# Designing a minibinder against MobC

The target is the plasmid mobilization relaxosome protein MobC from Sphingobacteriaceae.

Target sequence: MPRRKAKECDLLQHKLQTRVNAAKFKQLSELAAKAANGSTSDLLRDILNNRQLVVHTVDKTLAEYMPELIRIRKEINAIGNNINQVTRYFNQCQEETKKIFFATRVAGLYEKSASKAEELLRVIEQLGERWLRK

Starting binder, the first template: DLEEFVEELLEIYEEEYKEVLGDKYEDFKREMRRLAERGDIAGLIVKLAQFKAIKRLMETKGISQEESTEFFSFLQEIFSQ

Modelled complex:
């Protein structure tokens, strides 16, 4: 019977090579040594998969806006989590006075989210202007 | 109900979404529904802000529908990380 085969799209068949200067090589080696697996190949694979803290180096324009996008997204995520939490308390609460408090709280969180969404929109517009002018 | 909210948005703004996103409209629609099923309010807010930013670029800078769909795809890559 044939052995189980991985899908073609899941195979690590293709090798990409490049050269780096000594300073960059030292930097990558130090980062790999601190990683849980410690492999330079694993570090590069994580970078290619765009893991946390890795800024895309393919476009200098993106590097300029990326920290701001990350900050705003984290703030929107935090607001969203708070909305979910307060909404659960509202749905579970039987006391009318507490329900009014939770409803007021949710309304305030939606207003904050609208303000952050506007901020995000402006940053995305600026990124688009530069991206599209290339 | 978040799913009902999303279905109302898609129904009301279908022509606008199609005009801006072209062949990416079906992907946008599918992702909006998925986010609603998961209760992901933050994801929906981000997705709608992305759309609104692209629409403003079309209106103010005159970018084409093709440029809009390319930028939308790029944004999906960035925000999936």
């Amino acid at each position: 019977m044939p052995r189980r085969k991985a899908k073609e799209c899941d195979l690590l068949q293709h090798k990409l090579q490049t050269r780096v200067n000594a300073a960059k090589f030292k930097q990558l080696s130090e980062l790999a040594a601190k990683a849980a697996n410690g492999s330079t190949s694993d570090l590069l694979r994580d970078i290619l998969n765009n893991r946390q803290l890795v800024v895309h180096t393919v476009d200098k324009t993106l590097a300029e806006y990326m920290p701001e996008l990350i900050r705003i997204r984290k703030e929107i995520n935090a607001i969203g989590n708070n909305i979910n939490q307060v909404t659960r308390y509202f749905n579970q609460c039987q006391e009318e006075t507490k329900k009014i408090f939770f409803a007021t709280r949710v309304a305030g969180l939606y207003e904050k989210s609208a303000s952050k969404a506007e901020e995000l929109l402006r940053v995305i517009e600026q990124l688009g202007e530069r991206w599209l002018r290339k | 109900d978040l799913e009902e909210f999303v279905e109302e948005l898609l129904e009301i703004y279908e022509e606008e979404y199609k005009e801006v996103l072209g062949d990416k409209y079906e992907d946008f629609k599918r992702e909006m529904r998925r986010l609603a099923e998961r209760g992901d309010i933050a994801g929906l807010i981000v997705k709608l802000a992305q759309f609104k930013a692209i629409k403003r670029l079309m209106e103010t800078k005159g970018i084409s529908q093709e440029e809009s769909t390319e930028f939308f795809s790029f944004l999906q890559e960035i925000f999936s990380q």

All structures and binding outcomes here are computed predictions, and none comes from an experiment.

## I41V/E67M

How does the binder respond to I41V in helix 3 with E67M in helix 4?

Predicted affinity falls. In the template, I41 rests against target I83 and E67 against target L132. The candidate cannot be placed reliably on MobC, so its contacts are unknown. The shorter valine may reach I83 less well, but either replacement could be responsible.

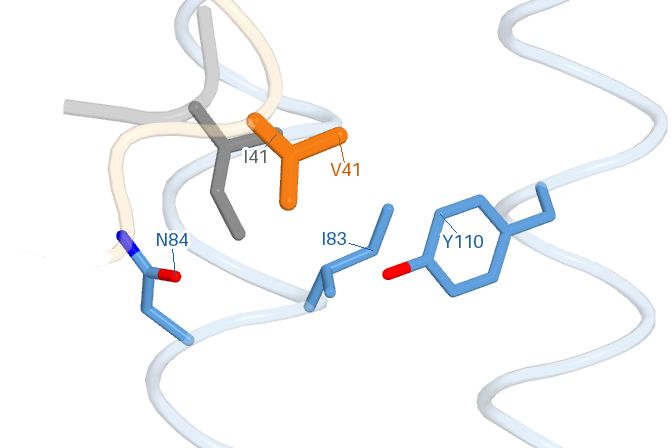
I41V near target I83, N84 and Y110, with the old side chain in gray, the new one in orange and target residues in blue. The close-ups each come from a single predicted structure, whose polar contacts are dashed; only those that persist from model to model count as bonds in the text.

## K52Q/L75G

What follows from K52Q in helix 3 and L75G in helix 4?

The candidate comes out far behind in the prediction. Binder K52 and L75 originally meet target L121 and I124, respectively, and no dependable complex emerges without them. Glycine removes a hydrophobic side chain and tends to loosen helices, a plausible cost, though K52Q may contribute.

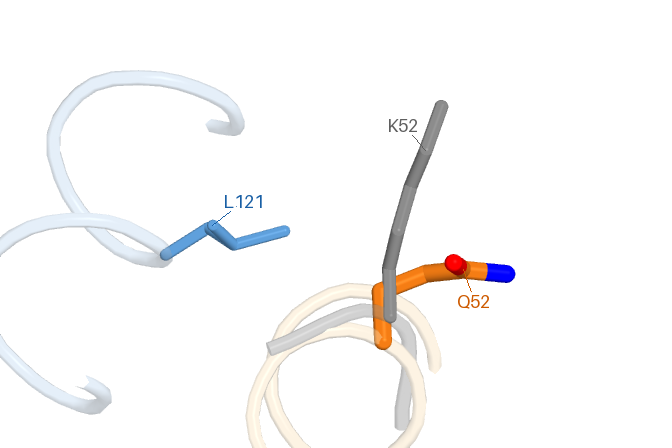
K52Q beside target L121.

## G39N/F74L

How does the loop replacement G39N fare alongside F74L in helix 4?

Predicted affinity is essentially unchanged, and the template stays. Binder G39 grazes target N84, whereas N39 has no consistent partner. L74 keeps the phenylalanine's contact with target W131 but loses target L62, and binder I41 separates from target I83. A tie can mean two harmless changes or two that cancel.

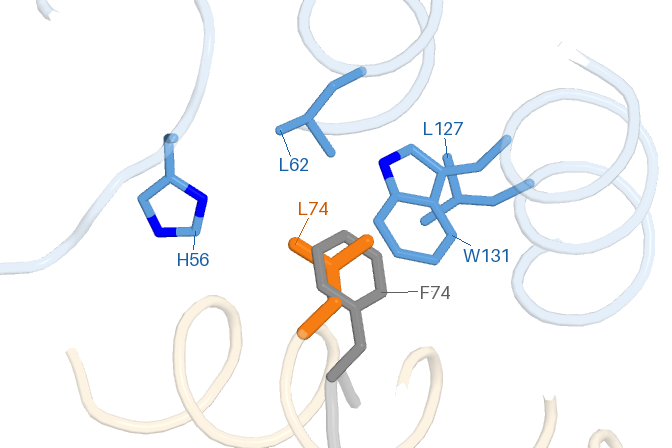
F74L among target H56, L62, L127 and W131.

## E70L/F71I

What happens when the neighboring replacements E70L/F71I enter helix 4?

The pair is computed to be strongly unfavorable. Template E70 touches target W131, while F71 spans target I124, L127, G128 and W131. The candidate has no trustworthy placement. A broad ring probably fills the space over G128, which lacks a side chain, better than isoleucine can, although E70L clouds the attribution.

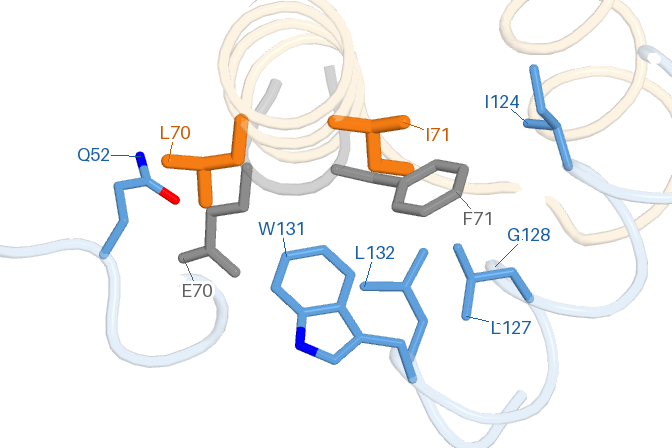
F71I and E70L with target I124, L127, G128, W131 and L132.

## Y13K/E77I

Where does a candidate with Y13K in helix 1 and E77I in helix 4 land?

It comes out ahead in the prediction and becomes the template. Neither position holds a steady target contact before or after. Elsewhere, binder E67 gains a salt bridge to target K134, and binder Q81 a backbone hydrogen bond to target R73. The benefit may be indirect and cannot be assigned to either replacement.

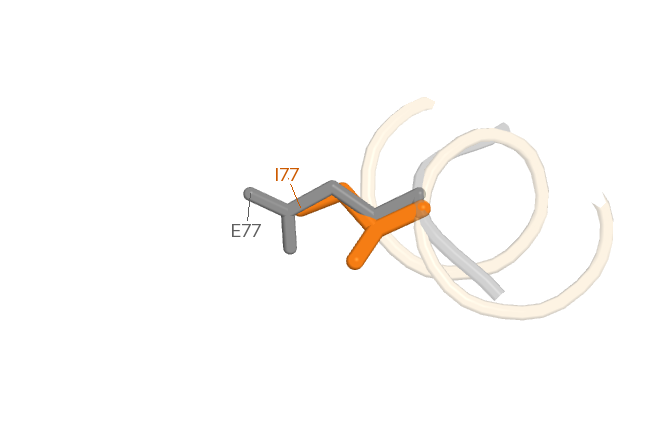
E77I, with the old binder overlaid on the new pose and no target residue near enough to draw.

## E70D/F74L

What does E70D/F74L, both in helix 4, do to predicted binding?

It stays about level, so neither replacement is kept. The shorter D70 retains its negative charge and still meets target W131. L74 also touches W131 but gives up target L62. Binder E67 loses its bridge to target K134, and binder F79 and Q81 lose their backbone hydrogen bonds to target R73, with no evident net cost.

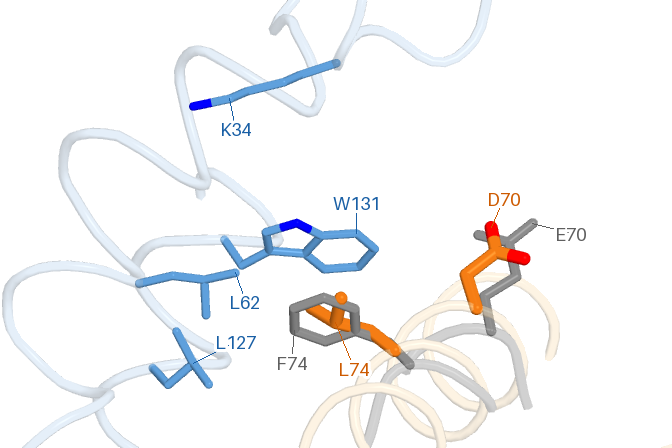
F74L and E70D near target K34, L62, L127 and W131.

## A42F/F74N

How does A42F in helix 3 perform together with F74N in helix 4?

The candidate underperforms badly in silico. Template A42 sits against target I76 and N77, and F74 against target L62 and W131, but the new arrangement is too uncertain to read. A bulky ring could crowd the first site, and a polar amide could suit the hydrophobic second site poorly.

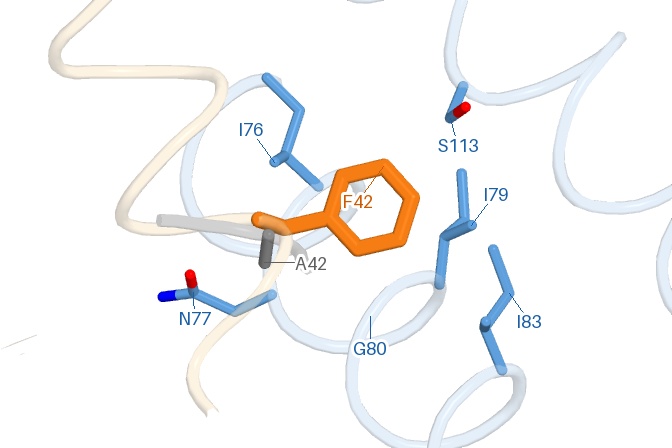
A42F amid target I76, N77, I79, G80, I83 and S113.

## A42I/E67R

What about A42I in helix 3, paired with the charge reversal E67R in helix 4?

Predicted affinity falls sharply. I42 keeps target I76 and trades N77 for G80. R67 lies against target W131 and L132, without the former bridge to K134. Binder I45 also loses target I76 and A117, and binder A49 loses target L120. This suggests that extra bulk at 42 pries helix 3 away, though the charge reversal may matter too.

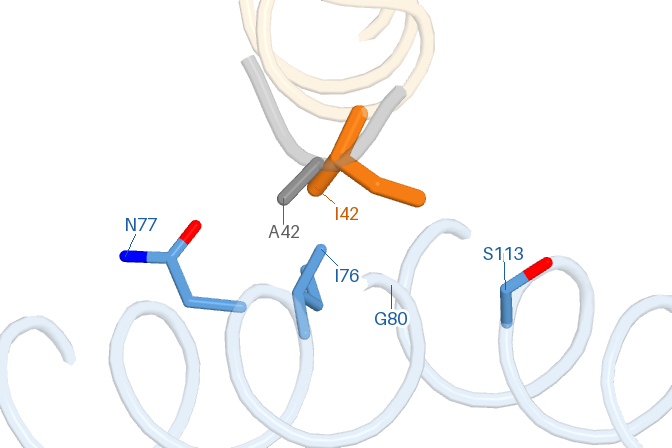
A42I with target I76, N77, G80 and S113.

## A42T/R56D

What is the effect of placing A42T/R56D in helix 3?

The combination is computed to be highly unfavorable. In the template, A42 adjoins target I76 and N77, while R56 stretches along target L121 and E125. No reliable complex shows their successors. Threonine's branch may be too bulky, and aspartate would bring negative charge toward the acidic E125.

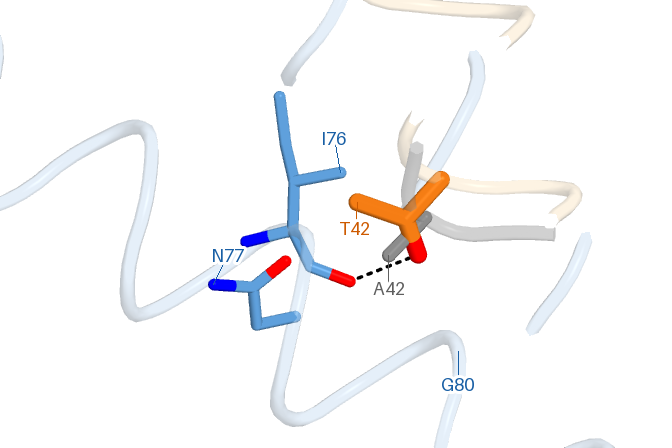
A42T next to target I76, N77 and G80.

## F74L

How does F74L in helix 4 do by itself?

Predicted affinity rises, and L74 joins the template. It keeps target W131 and loses target L62, while binder E67 and Q81 lose their links to target K134 and R73. These losses do not explain the gain, though leucine may fit more comfortably beside W131. Since E70D/F74L only tied with the same template, E70D probably offset the benefit.

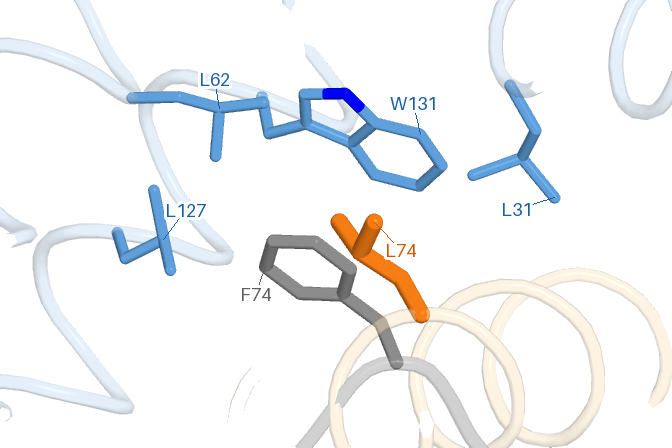
F74L with target L31, L62, L127 and W131.

## S80L

What comes of S80L at the end of helix 4?

This candidate comes out behind in the prediction. Neither serine nor leucine engages the target consistently, and binder I78 loses its contact with target M66. The added hydrophobic group seems to find no partner and may disturb nearby packing.

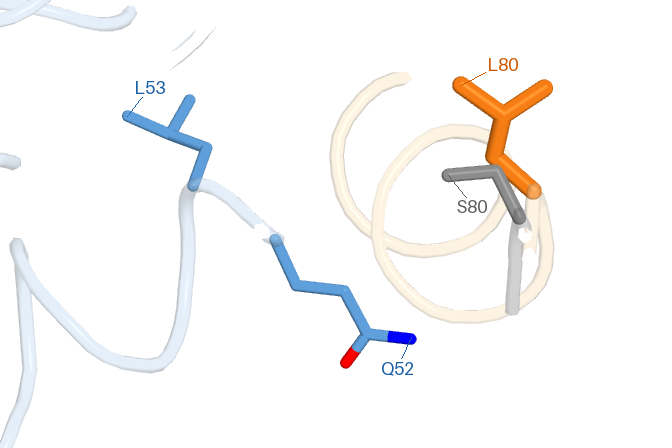
S80L near target Q52 and L53.

## G39N

How does the loop replacement G39N fare alone?

It underperforms the template in silico. Both glycine and asparagine merely brush target N84, so the contacts offer no explanation. The loop may prefer glycine's backbone freedom, and such a cost could have masked the benefit of F74L in the earlier pairing.

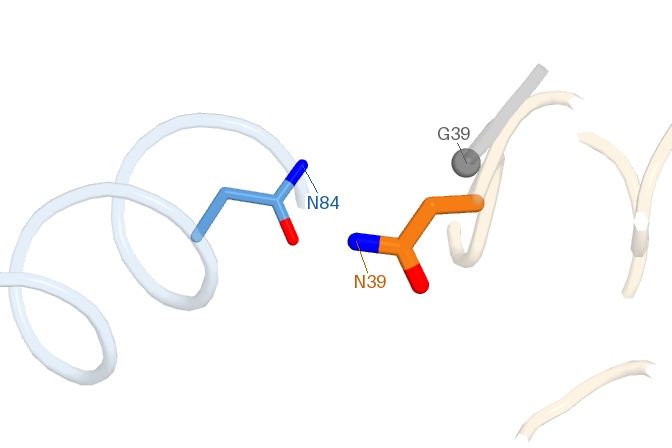
G39N beside target N84.

## K52F/E70S

What results from K52F in helix 3 with E70S in helix 4?

Predicted affinity falls steeply. K52 lies along target L121, but F52 only skims it, while S70 meets target W131 more fully than E70 did. Lysine's flexible carbon chain may follow this surface better than a rigid ring, although the two replacements cannot be separated.

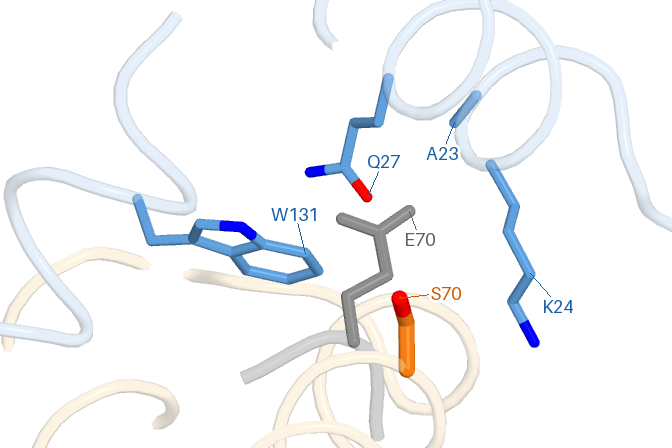
E70S with target A23, K24, Q27 and W131.

## I45V/L74M

How do I45V in helix 3 and L74M in helix 4 compare with the template?

Together they come out far behind in the prediction. V45 still touches target I76 and A117, and M74 still touches target W131, so the partners alone do not account for the drop. Valine may fill its space less snugly, or flexible methionine may cost more to hold in place.

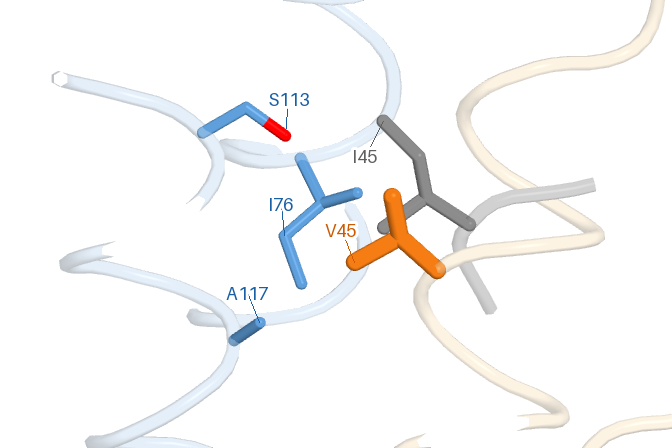
I45V among target I76, S113 and A117.

## K24E/A42G

What happens with K24E in helix 2 and A42G in helix 3?

The candidate outperforms the template in silico and takes its place. Binder K24 had no steady partner, whereas E24 forms a salt bridge with the target's own K24. G42 only lightly touches target I76, N77 and G80, but binder I41 gains contact with G80, and binder G39 a backbone hydrogen bond to target N84. Binder D23 also hydrogen-bonds to target N21. Charge pairing, a closer approach allowed by glycine, or both could explain the gain.

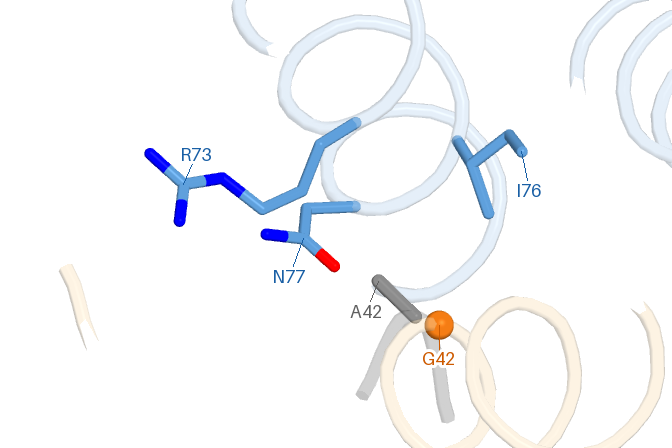
A42G near target R73, I76 and N77.

## D40N/F79L

Where does the loop replacement D40N lead when joined by F79L in helix 4?

The pair is computed to be unfavorable. F79 reaches target L69, R73, L120 and I124, whereas L79 keeps only L69 and R73, including the backbone hydrogen bond. N40 makes a faint new contact with target N77. Binder I78 gains target L69, but binder D23 and R56 lose their links to target N21 and E118. The ring's reach across two target helices is plausibly what is missed.

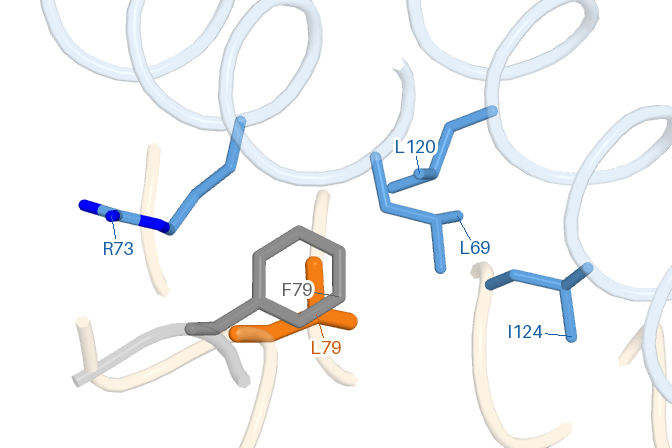
F79L with target L69, R73, L120 and I124.

## L74N

What does L74N in helix 4 do on its own?

Predicted affinity falls a long way. L74 nestles against target L31 and W131, while N74 scarcely reaches W131. Binder D23 and E24 also lose their links to target N21 and K24. Because asparagine is close to leucine in size, its polarity is the likely problem on this hydrophobic patch.

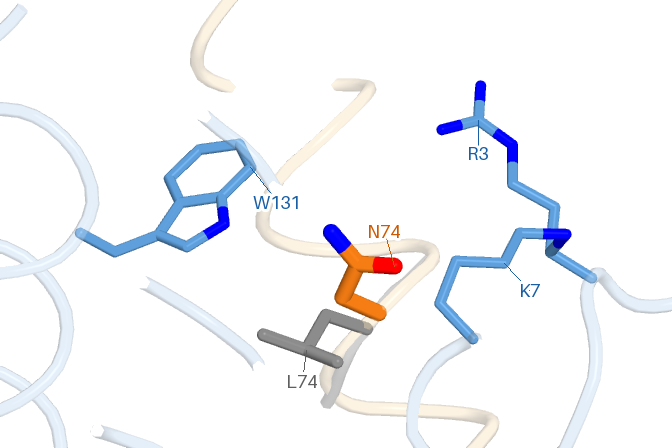
L74N with target R3, K7 and W131, the old binder overlaid on the new pose.

## E70K

How does the charge reversal E70K in helix 4 turn out?

It roughly ties in the prediction and is not adopted. E70 rests on target Q27, close to the like charge of target E30, whereas K70 just grazes target W131. Any relief from repulsion may be offset as binder D23, E24 and Q81 lose their polar links to target N21, K24 and R73.

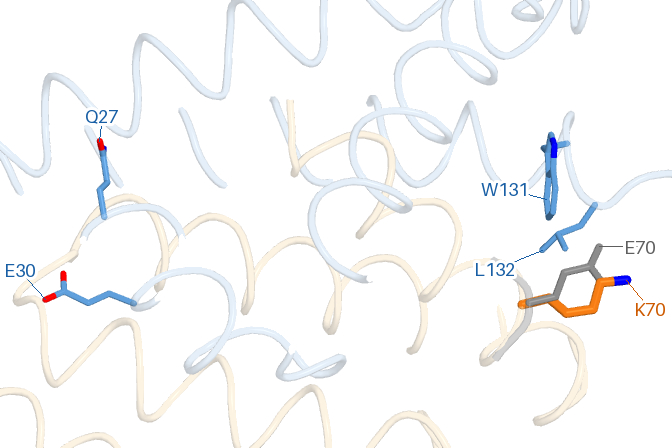
E70K with target Q27, E30, W131 and L132.

## G39N/D40N

What do the adjacent loop replacements G39N/D40N bring?

Predicted affinity holds about steady, and the template remains. N39 keeps the backbone hydrogen bond to target N84 and also bonds to it through its side chain, while N40 brushes target N77. Binder D23, E24 and A53 lose contact with target N21, K24 and L121, which may cancel the local gain.

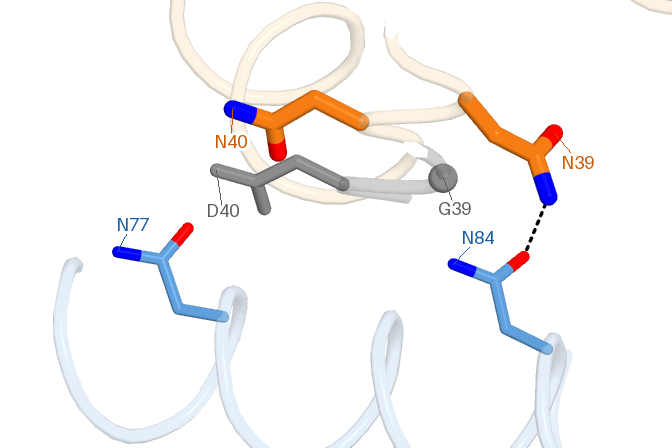
G39N and D40N beside target N77 and N84.

## Y13K/K24E/A42G/F74L/E77I

The best design overall carries these five replacements and comes out far ahead of the starting binder in the prediction, with a confidently modelled interface.

Final sequence: DLEEFVEELLEIKEEEYKEVLGDEYEDFKREMRRLAERGDIGGLIVKLAQFKAIKRLMETKGISQEESTEFFSLLQIIFSQ

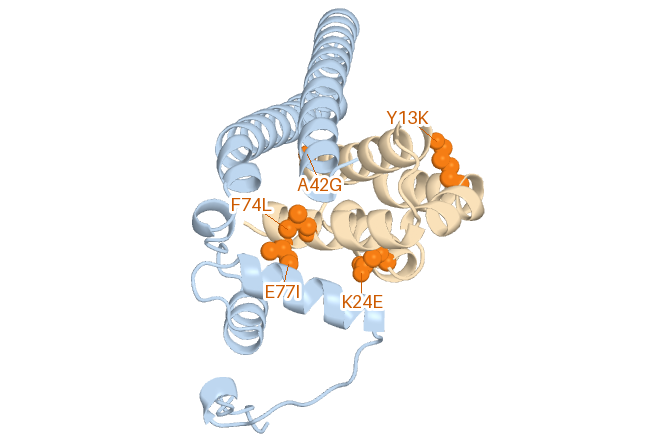
The whole final complex, with the target in pale blue, the binder in pale orange and side chains that differ from the start as orange spheres.

## What MobC wants from a binder

The predictions favor a largely hydrophobic face on binder helices 3 and 4. Binder I41, I45, V46 and A49 cover target I76, I83 and L120, binder L75 meets target I124, and binder I78 meets target M66. Aromatic rings appear to suit binder positions 71 and 79, and the long K52 and R56 follow target L121, with R56 also bridging to target E118 and E125. These preferences rest on modelled contacts and paired replacements.

The most direct evidence concerns binder position 74, against target L31 and W131, where leucine is predicted to beat phenylalanine and to beat asparagine by far. The predictions also favor glycine at binder 39 and, less certainly, a very small residue at 42 and an acid at 24 facing target K24. They argue against asparagine at binder 74 and leucine at 80, and more tentatively against bulk at 42 or trimming the side chains at 45, 71, 75 and 79.